The target was SdhE, an FAD assembly factor from Alphaproteobacteria. Its site combined helical residues with neighbouring loops, and the starting binder, a 92-residue miniprotein, met it with its first two helices. The structures and effects described here were all predicted by computation, and none was tested experimentally.

Target sequence: MLDPRKKRLVYRANYRGFKEADLILGGYAKANIDSMSESEVLMFEELLEAKDHDIYAWITGSQPVPDVYDTPLLARLKAFKPTV

Starting binder: SEAERARARVDDVFFAMFALLTDNPSSKLNPLFRRFERLNGRFARSVHAYDLLESAGRATPAVTRRFIRTLNRIEVKGLRLKREIERMIASQ

Predicted complex (target, then binder):
Amino acid sequence: MLDPRKKRLVYRANYRGFKEADLILGGYAKANIDSMSESEVLMFEELLEAKDHDIYAWITGSQPVPDVYDTPLLARLKAFKPTV
Amino acid sequence: SEAERARARVDDVFFAMFALLTDNPSSKLNPLFRRFERLNGRFARSVHAYDLLESAGRATPAVTRRFIRTLNRIEVKGLRLKREIERMIASQ
């Protein structure tokens, strides 16, 4: 059974209501959740507090990334290629 | 803010349903899972639309009140759906 904290992370990443963000954030979470370290979970939880269009703009490079979110997690999200 | 608190309440309801549905996979629950997805989609699209208005400086008090009313209606429907899911699980 997946830990409740990680289950909530998968839920929050996957149901954002913005299809492009859902694919990247949800896809990344599903693919990596079992191996995520405590620090990566924390970074992801913090990122998901931001608005979807901001997160997507940071990932695609259409807005500069605030220092607090300019993390190894964000770099991996930028490189992530969703399968849909 | 009141909008943020309303969103958090609805998030909690839908997370609870998500946990119930994924912890109890059953073909009898598939129609309820589809209803969860449709209602959760409505919630998520409402939040996204409001976030765009807010970022554009167009989330007036009236727009914000309508958003909160929409969230409150979705919460009521979500709680009813959650009870249906719980009853179906209990009947297993």

The site included target K7, R8, V10, Y11, D52 and H53 in helices, and Y15, R16, G17, F18 and K51 in loops. Every substitution below was made in the binder, on the running best.

With D11S introduced in helix 1, the predicted affinity rose, and this variant became the running best. Aspartate and serine both only grazed target Y11, but binder N40 now packed against that tyrosine. Removing a charge beside the ring may have let the neighbouring residues settle closer.

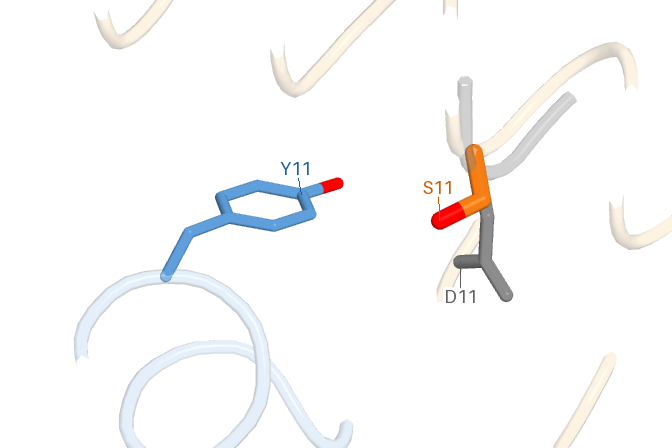
D11S beside target Y11, with the old side chain gray, the new one orange and the target blue. Each close-up shows one of several predicted models, with close polar atoms joined by dashes; the description keeps to bonds found in a majority of the models.

Swapping in F15I, D23N, E37D and N40E was predicted to give a much weaker binder, with no reliable pose. Binder F15 had lain against target K7, R8 and Y11, binder D23 had formed a salt bridge with target K7, and binder N40 had hydrogen-bonded to target Y11. Losing an aromatic ring and a charge pair together could explain the result, though no single substitution could be blamed.

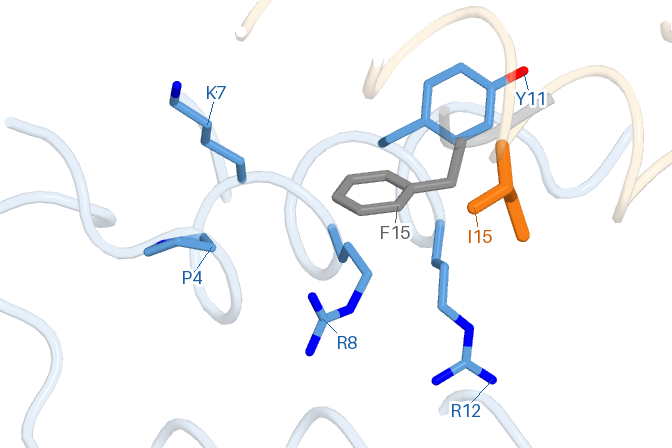
F15I with target P4, K7, R8, Y11 and R12.

When F18S and D51Q were introduced, modelled binding weakened. Binder F18, in helix 1, had packed against target K7, Y11 and Y15, whereas serine only brushed Y11, and binder T22 lost its hydrogen bond to target K7. Binder Q51 kept contact with target K51 and added a hydrogen bond to the backbone of target D52, which apparently did not make up for the missing ring.

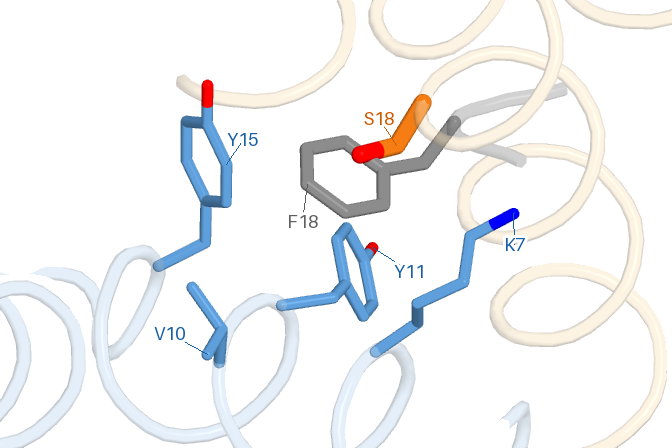
F18S with target K7, V10, Y11 and Y15.

E4K and A8R together appeared to improve predicted binding, and both were carried forward. Neither helix 1 position touched the target steadily before or after, so the contacts did not explain the gain.

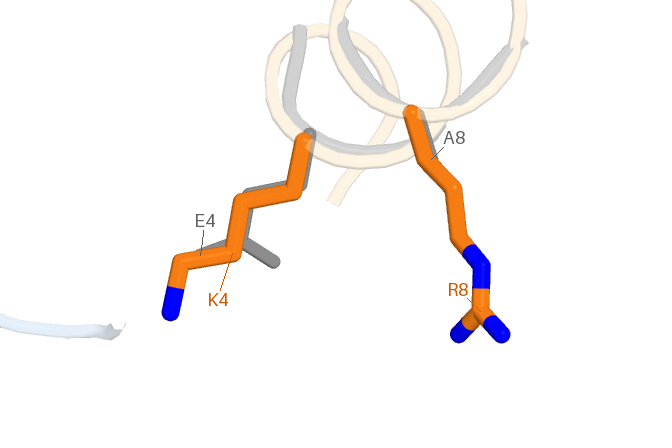
A8R and E4K, with no target residue close enough to draw.

Once F14Y, F43M, A44V and D51N were made, computed recognition of the target deteriorated. Binder F14 had packed on target Y11, but tyrosine there hardly reached it. Binder N51 lost the aspartate's contact with target K51, and binder E54 lost its salt bridge to the same lysine. Binder positions 43 and 44 stayed marginal, so the cost plausibly came from the other two substitutions.

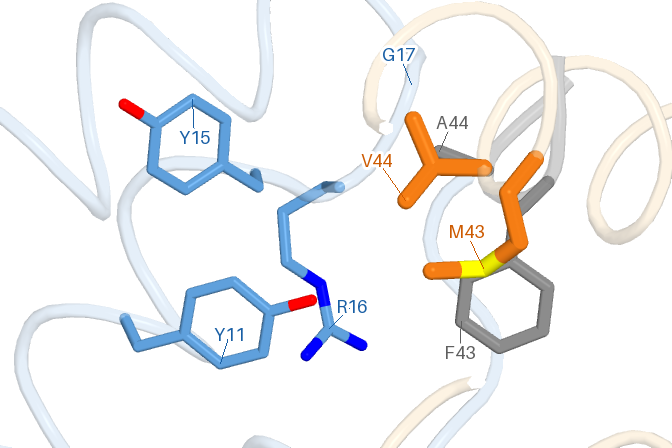
A44V and F43M with target Y11, Y15, R16 and G17.

Introduced together in helix 2, F43L and L52E compromised the predicted affinity. Leucine at binder position 43 lost the phenylalanine's faint contact with target Y11, and binder F14 stopped packing on that tyrosine. At binder position 52, close packing against target H53 dwindled to a light touch. The two effects could not be separated.

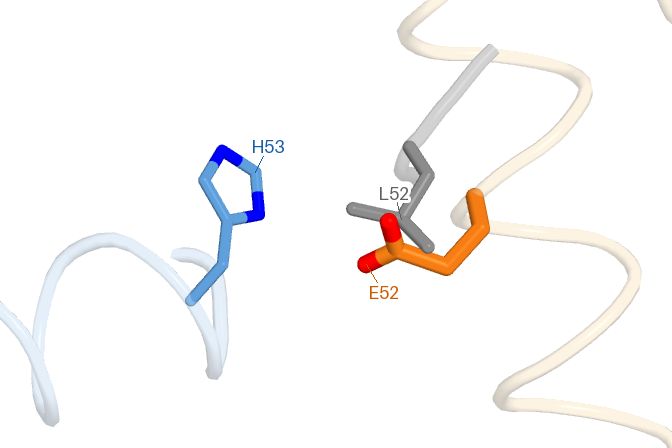
L52E beside target H53.

With D12E, F33K, N40V and F43L introduced, the predicted affinity rose, and all four entered the running best. Binder E12 preserved the salt bridge to target R8, while binder K33 and L43 made little or no contact. Binder V40 gave up the asparagine's hydrogen bond but still packed on target Y11 and Y15. Target Y15 also gained packing from binder E37 and A44, plus a hydrogen bond from E37. This closer fit seemed to outweigh the contacts lost between binder T22 and target K7, and between binder D51 and E54 and target K51.

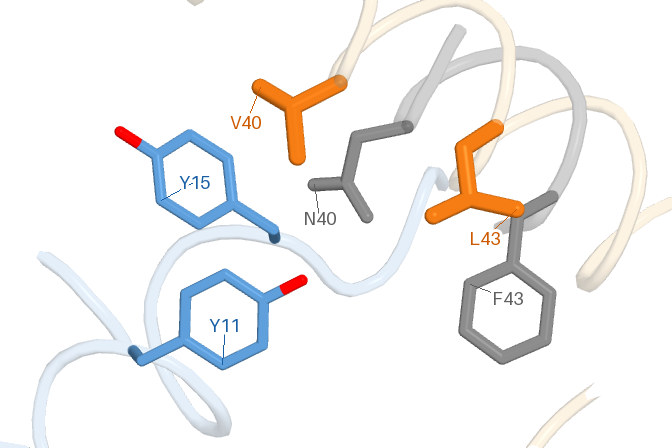
N40V and F43L with target Y11 and Y15.

Swapping in R7S, E12D, V40N and G78A left a far weaker binder in the model. Binder D12 still paired with target R8, and binder N40 regained its hydrogen bond to target Y11, but binder A44 no longer packed on target Y15. Binder positions 7 and 78 had no steady target contact in either form. The contacts alone did not account for so large a drop.

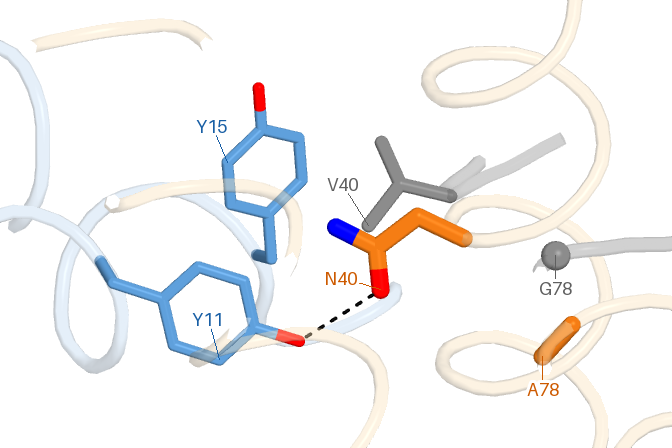
V40N and G78A with target Y11 and Y15.

When V40N was introduced alone, predicted binding weakened. Asparagine packed on target Y11 and Y15, as valine had, and added a hydrogen bond to Y11, yet binder F14 lost its packing on that ring. This isolated a preference for valine, probably because a compact nonpolar side chain fitted against two tyrosines better than an amide that had to shed water.

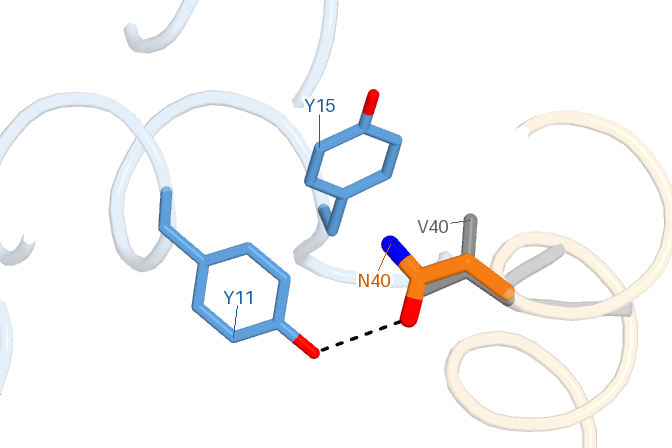
V40N with target Y11 and Y15.

A44N, in helix 2, appeared to impair modelled binding severely. The alanine had packed on target Y15, whereas asparagine hydrogen-bonded to its backbone and leaned on target R16. Binder S55 gained a hydrogen bond to target K51, but binder V40 lost its packing on target Y11, as did binder H48 on target G17. The larger side chain may have pushed the helix out of its close fit with the loop.

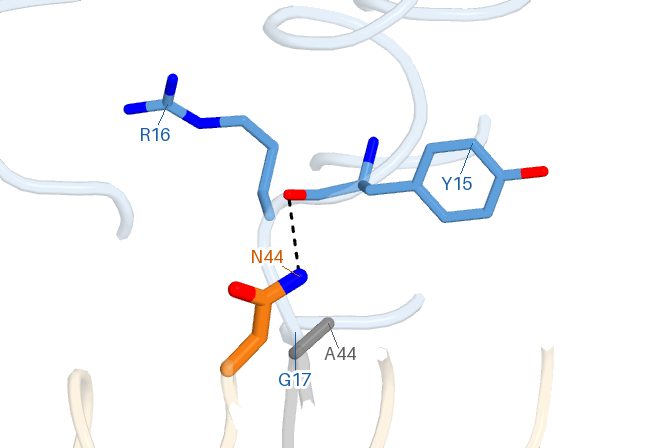
A44N with target Y15, R16 and G17.

Once D23H and F36L were made, predicted recognition deteriorated sharply and the binder had no dependable placement. Binder D23 had supplied the negative charge for target K7, and binder F36 had packed on target Y15. Histidine lacks that charge and leucine lacks the flat ring, so either loss could have mattered.

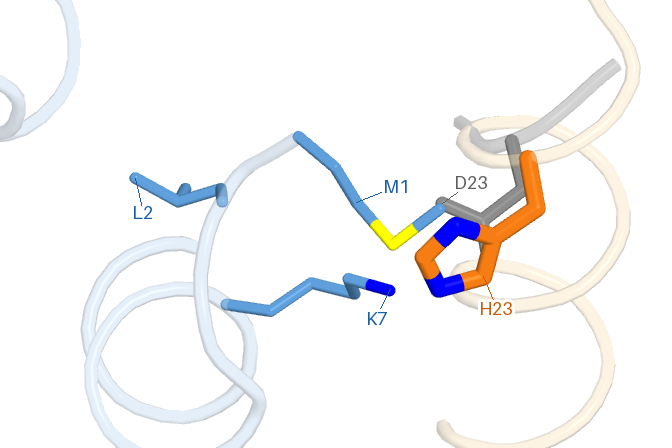
D23H overlaid on the earlier design's pose, with target M1, L2 and K7.

Introduced into helix 2, L52T and E54M gave a greatly compromised computed affinity, and the binder adopted a different pose. The old side chains had only grazed target H53 and K51, respectively, and the new ones made no steady contact. Such light contacts did not explain the rearrangement.

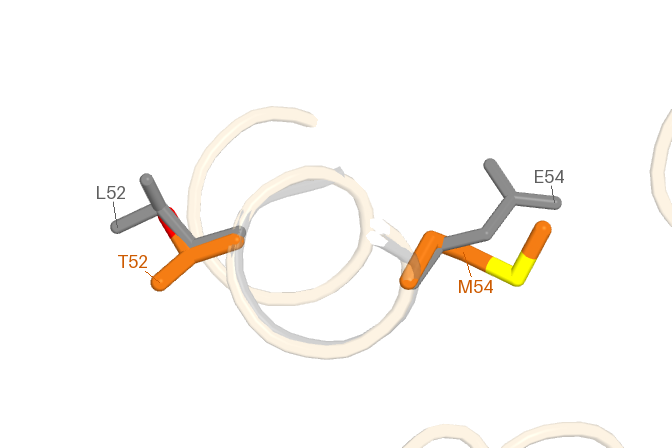
E54M and L52T, with the old binder overlaid on the new pose and no target residue close enough to draw.

With F18M introduced, the predicted affinity fell steeply, and no trustworthy pose emerged. Binder F18 had by now been packing against target K7, V10, Y11 and Y15. Methionine is also hydrophobic, so this single substitution suggested that the position needed the broad, rigid shape of a ring.

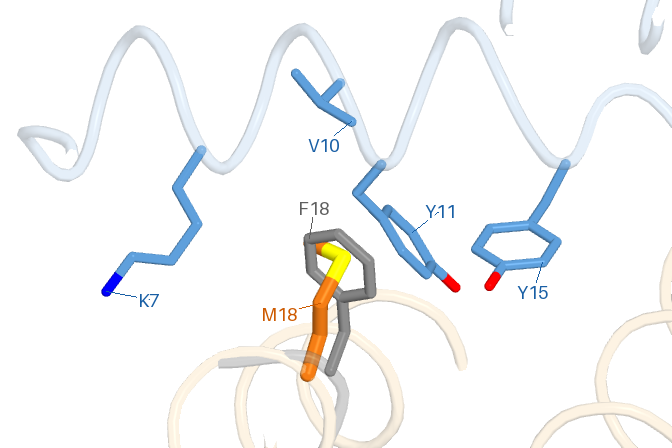
F18M overlaid on the earlier design's pose, with target K7, V10, Y11 and Y15.

Swapping in F15K, H48R, E54Q and S55W produced a much weaker predicted binder that could not be placed with confidence. Lysine replaced the binder ring that had covered target K7, R8 and Y11, putting a positive charge where two others would likely repel it. Binder H48 had packed on target G17 and F18, while binder E54 and S55 had only skimmed target K51. Their separate shares of the loss remained unknown.

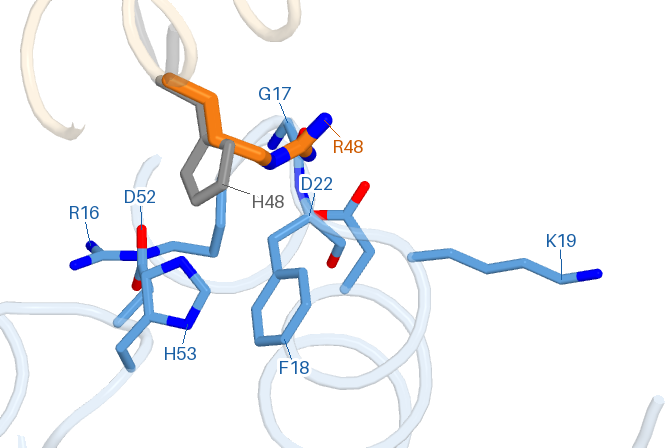
H48R overlaid on the earlier design's pose, with target R16, G17, F18, K19, D52 and H53.

When F18I, F36L, E37R and L52F were introduced, modelled binding weakened drastically, leaving the pose uncertain. Binder F18, F36 and E37 had all packed on target Y15, with E37 also hydrogen-bonding to it, while binder L52 had scarcely met target H53. Changing three partners of one tyrosine at once probably dismantled the fit around it.

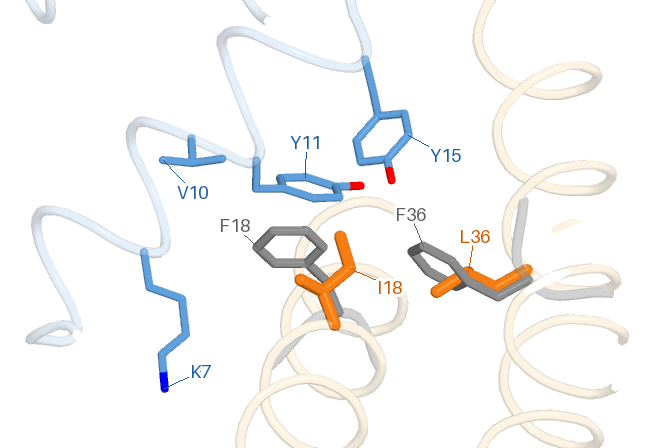
F18I and F36L overlaid on the earlier design's pose, with target K7, V10, Y11 and Y15.

F15N and R45F appeared to impair predicted binding heavily, and the model found no reliable arrangement. Binder R45 had only brushed target G17, whereas binder F15 had packed across target K7, R8 and Y11. The exchange of that ring for a small amide was the likelier cause, although it was not tested alone.

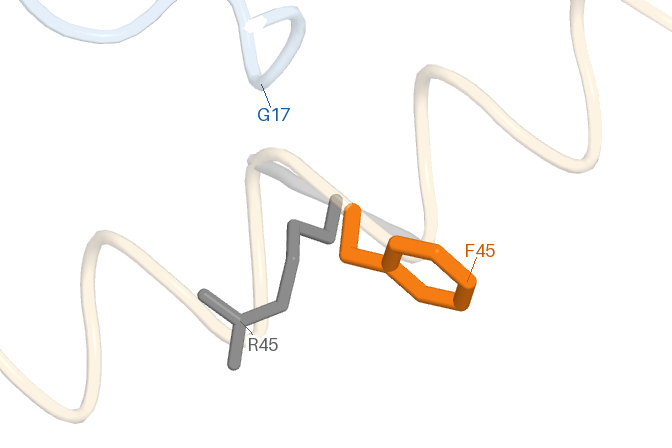
R45F overlaid on the earlier design's pose, with target G17.

Once F14V, F15S, L52S and S55D were made, computed recognition deteriorated greatly, again without a credible pose. Binder F14 and F15 had both rested on target Y11, while binder L52 and S55 had made only light contact with target H53 and K51. Valine and serine presumably left too little surface to cover the tyrosine.

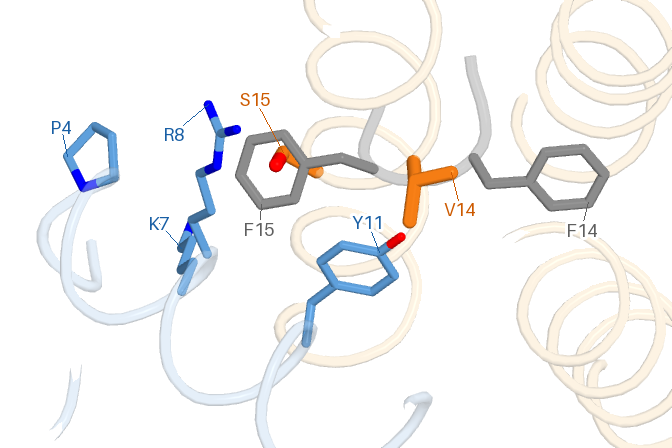
F15S and F14V with target P4, K7, R8 and Y11.

Introduced on its own, L52E improved the predicted affinity and was kept. Like the leucine, the glutamate barely reached target H53, but binder H48 gained a hydrogen bond to target D52, and binder S55 gained one to target K51. The benefit therefore seemed indirect. L52E had earlier lost when paired with F43L, in a design where the leucine still packed closely on target H53, so its value probably depended on the surrounding fit.

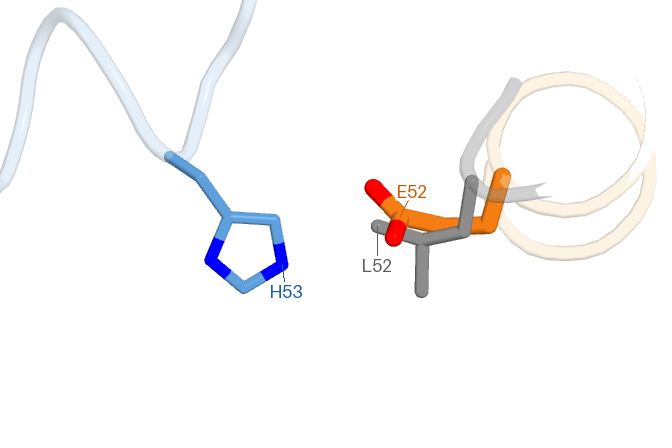
L52E next to target H53.

That variant was the best overall. It carried E4K, A8R, D11S, D12E, F33K, N40V, F43L and L52E, had a confidently modelled interface, and was predicted to bind far better than the starting design.

Final binder: SEAKRARRRVSEVFFAMFALLTDNPSSKLNPLKRRFERLVGRLARSVHAYDELESAGRATPAVTRRFIRTLNRIEVKGLRLKREIERMIASQ

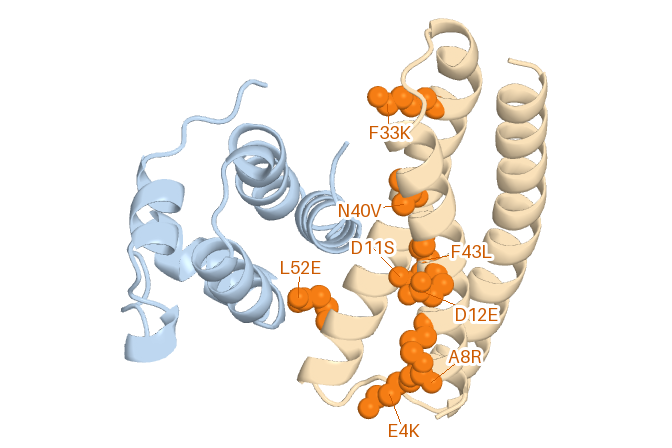
The final complex, with the target pale blue, the binder pale orange and the side chains that differ from the start as orange spheres.

Overall, the predictions favored a close, largely nonpolar fit around target Y11 and Y15, supplied by phenylalanines at binder positions 14, 15, 18 and 36, valine at 40 and a small alanine at 44. Single substitutions supported F18, V40 and A44, while the evidence for the other rings came from combined changes. Around this core, the favored design placed acidic binder E12 and D23 against target R8 and K7, and used binder E37, H48 and S55 to hydrogen-bond to target Y15, D52 and K51, respectively. Serine was preferred to aspartate at binder position 11, and glutamate to leucine at 52 in the final setting. The changes to avoid were replacing the core rings with smaller, flexible or polar side chains, and trading snug packing at binder positions 40 and 44 for an extra hydrogen bond.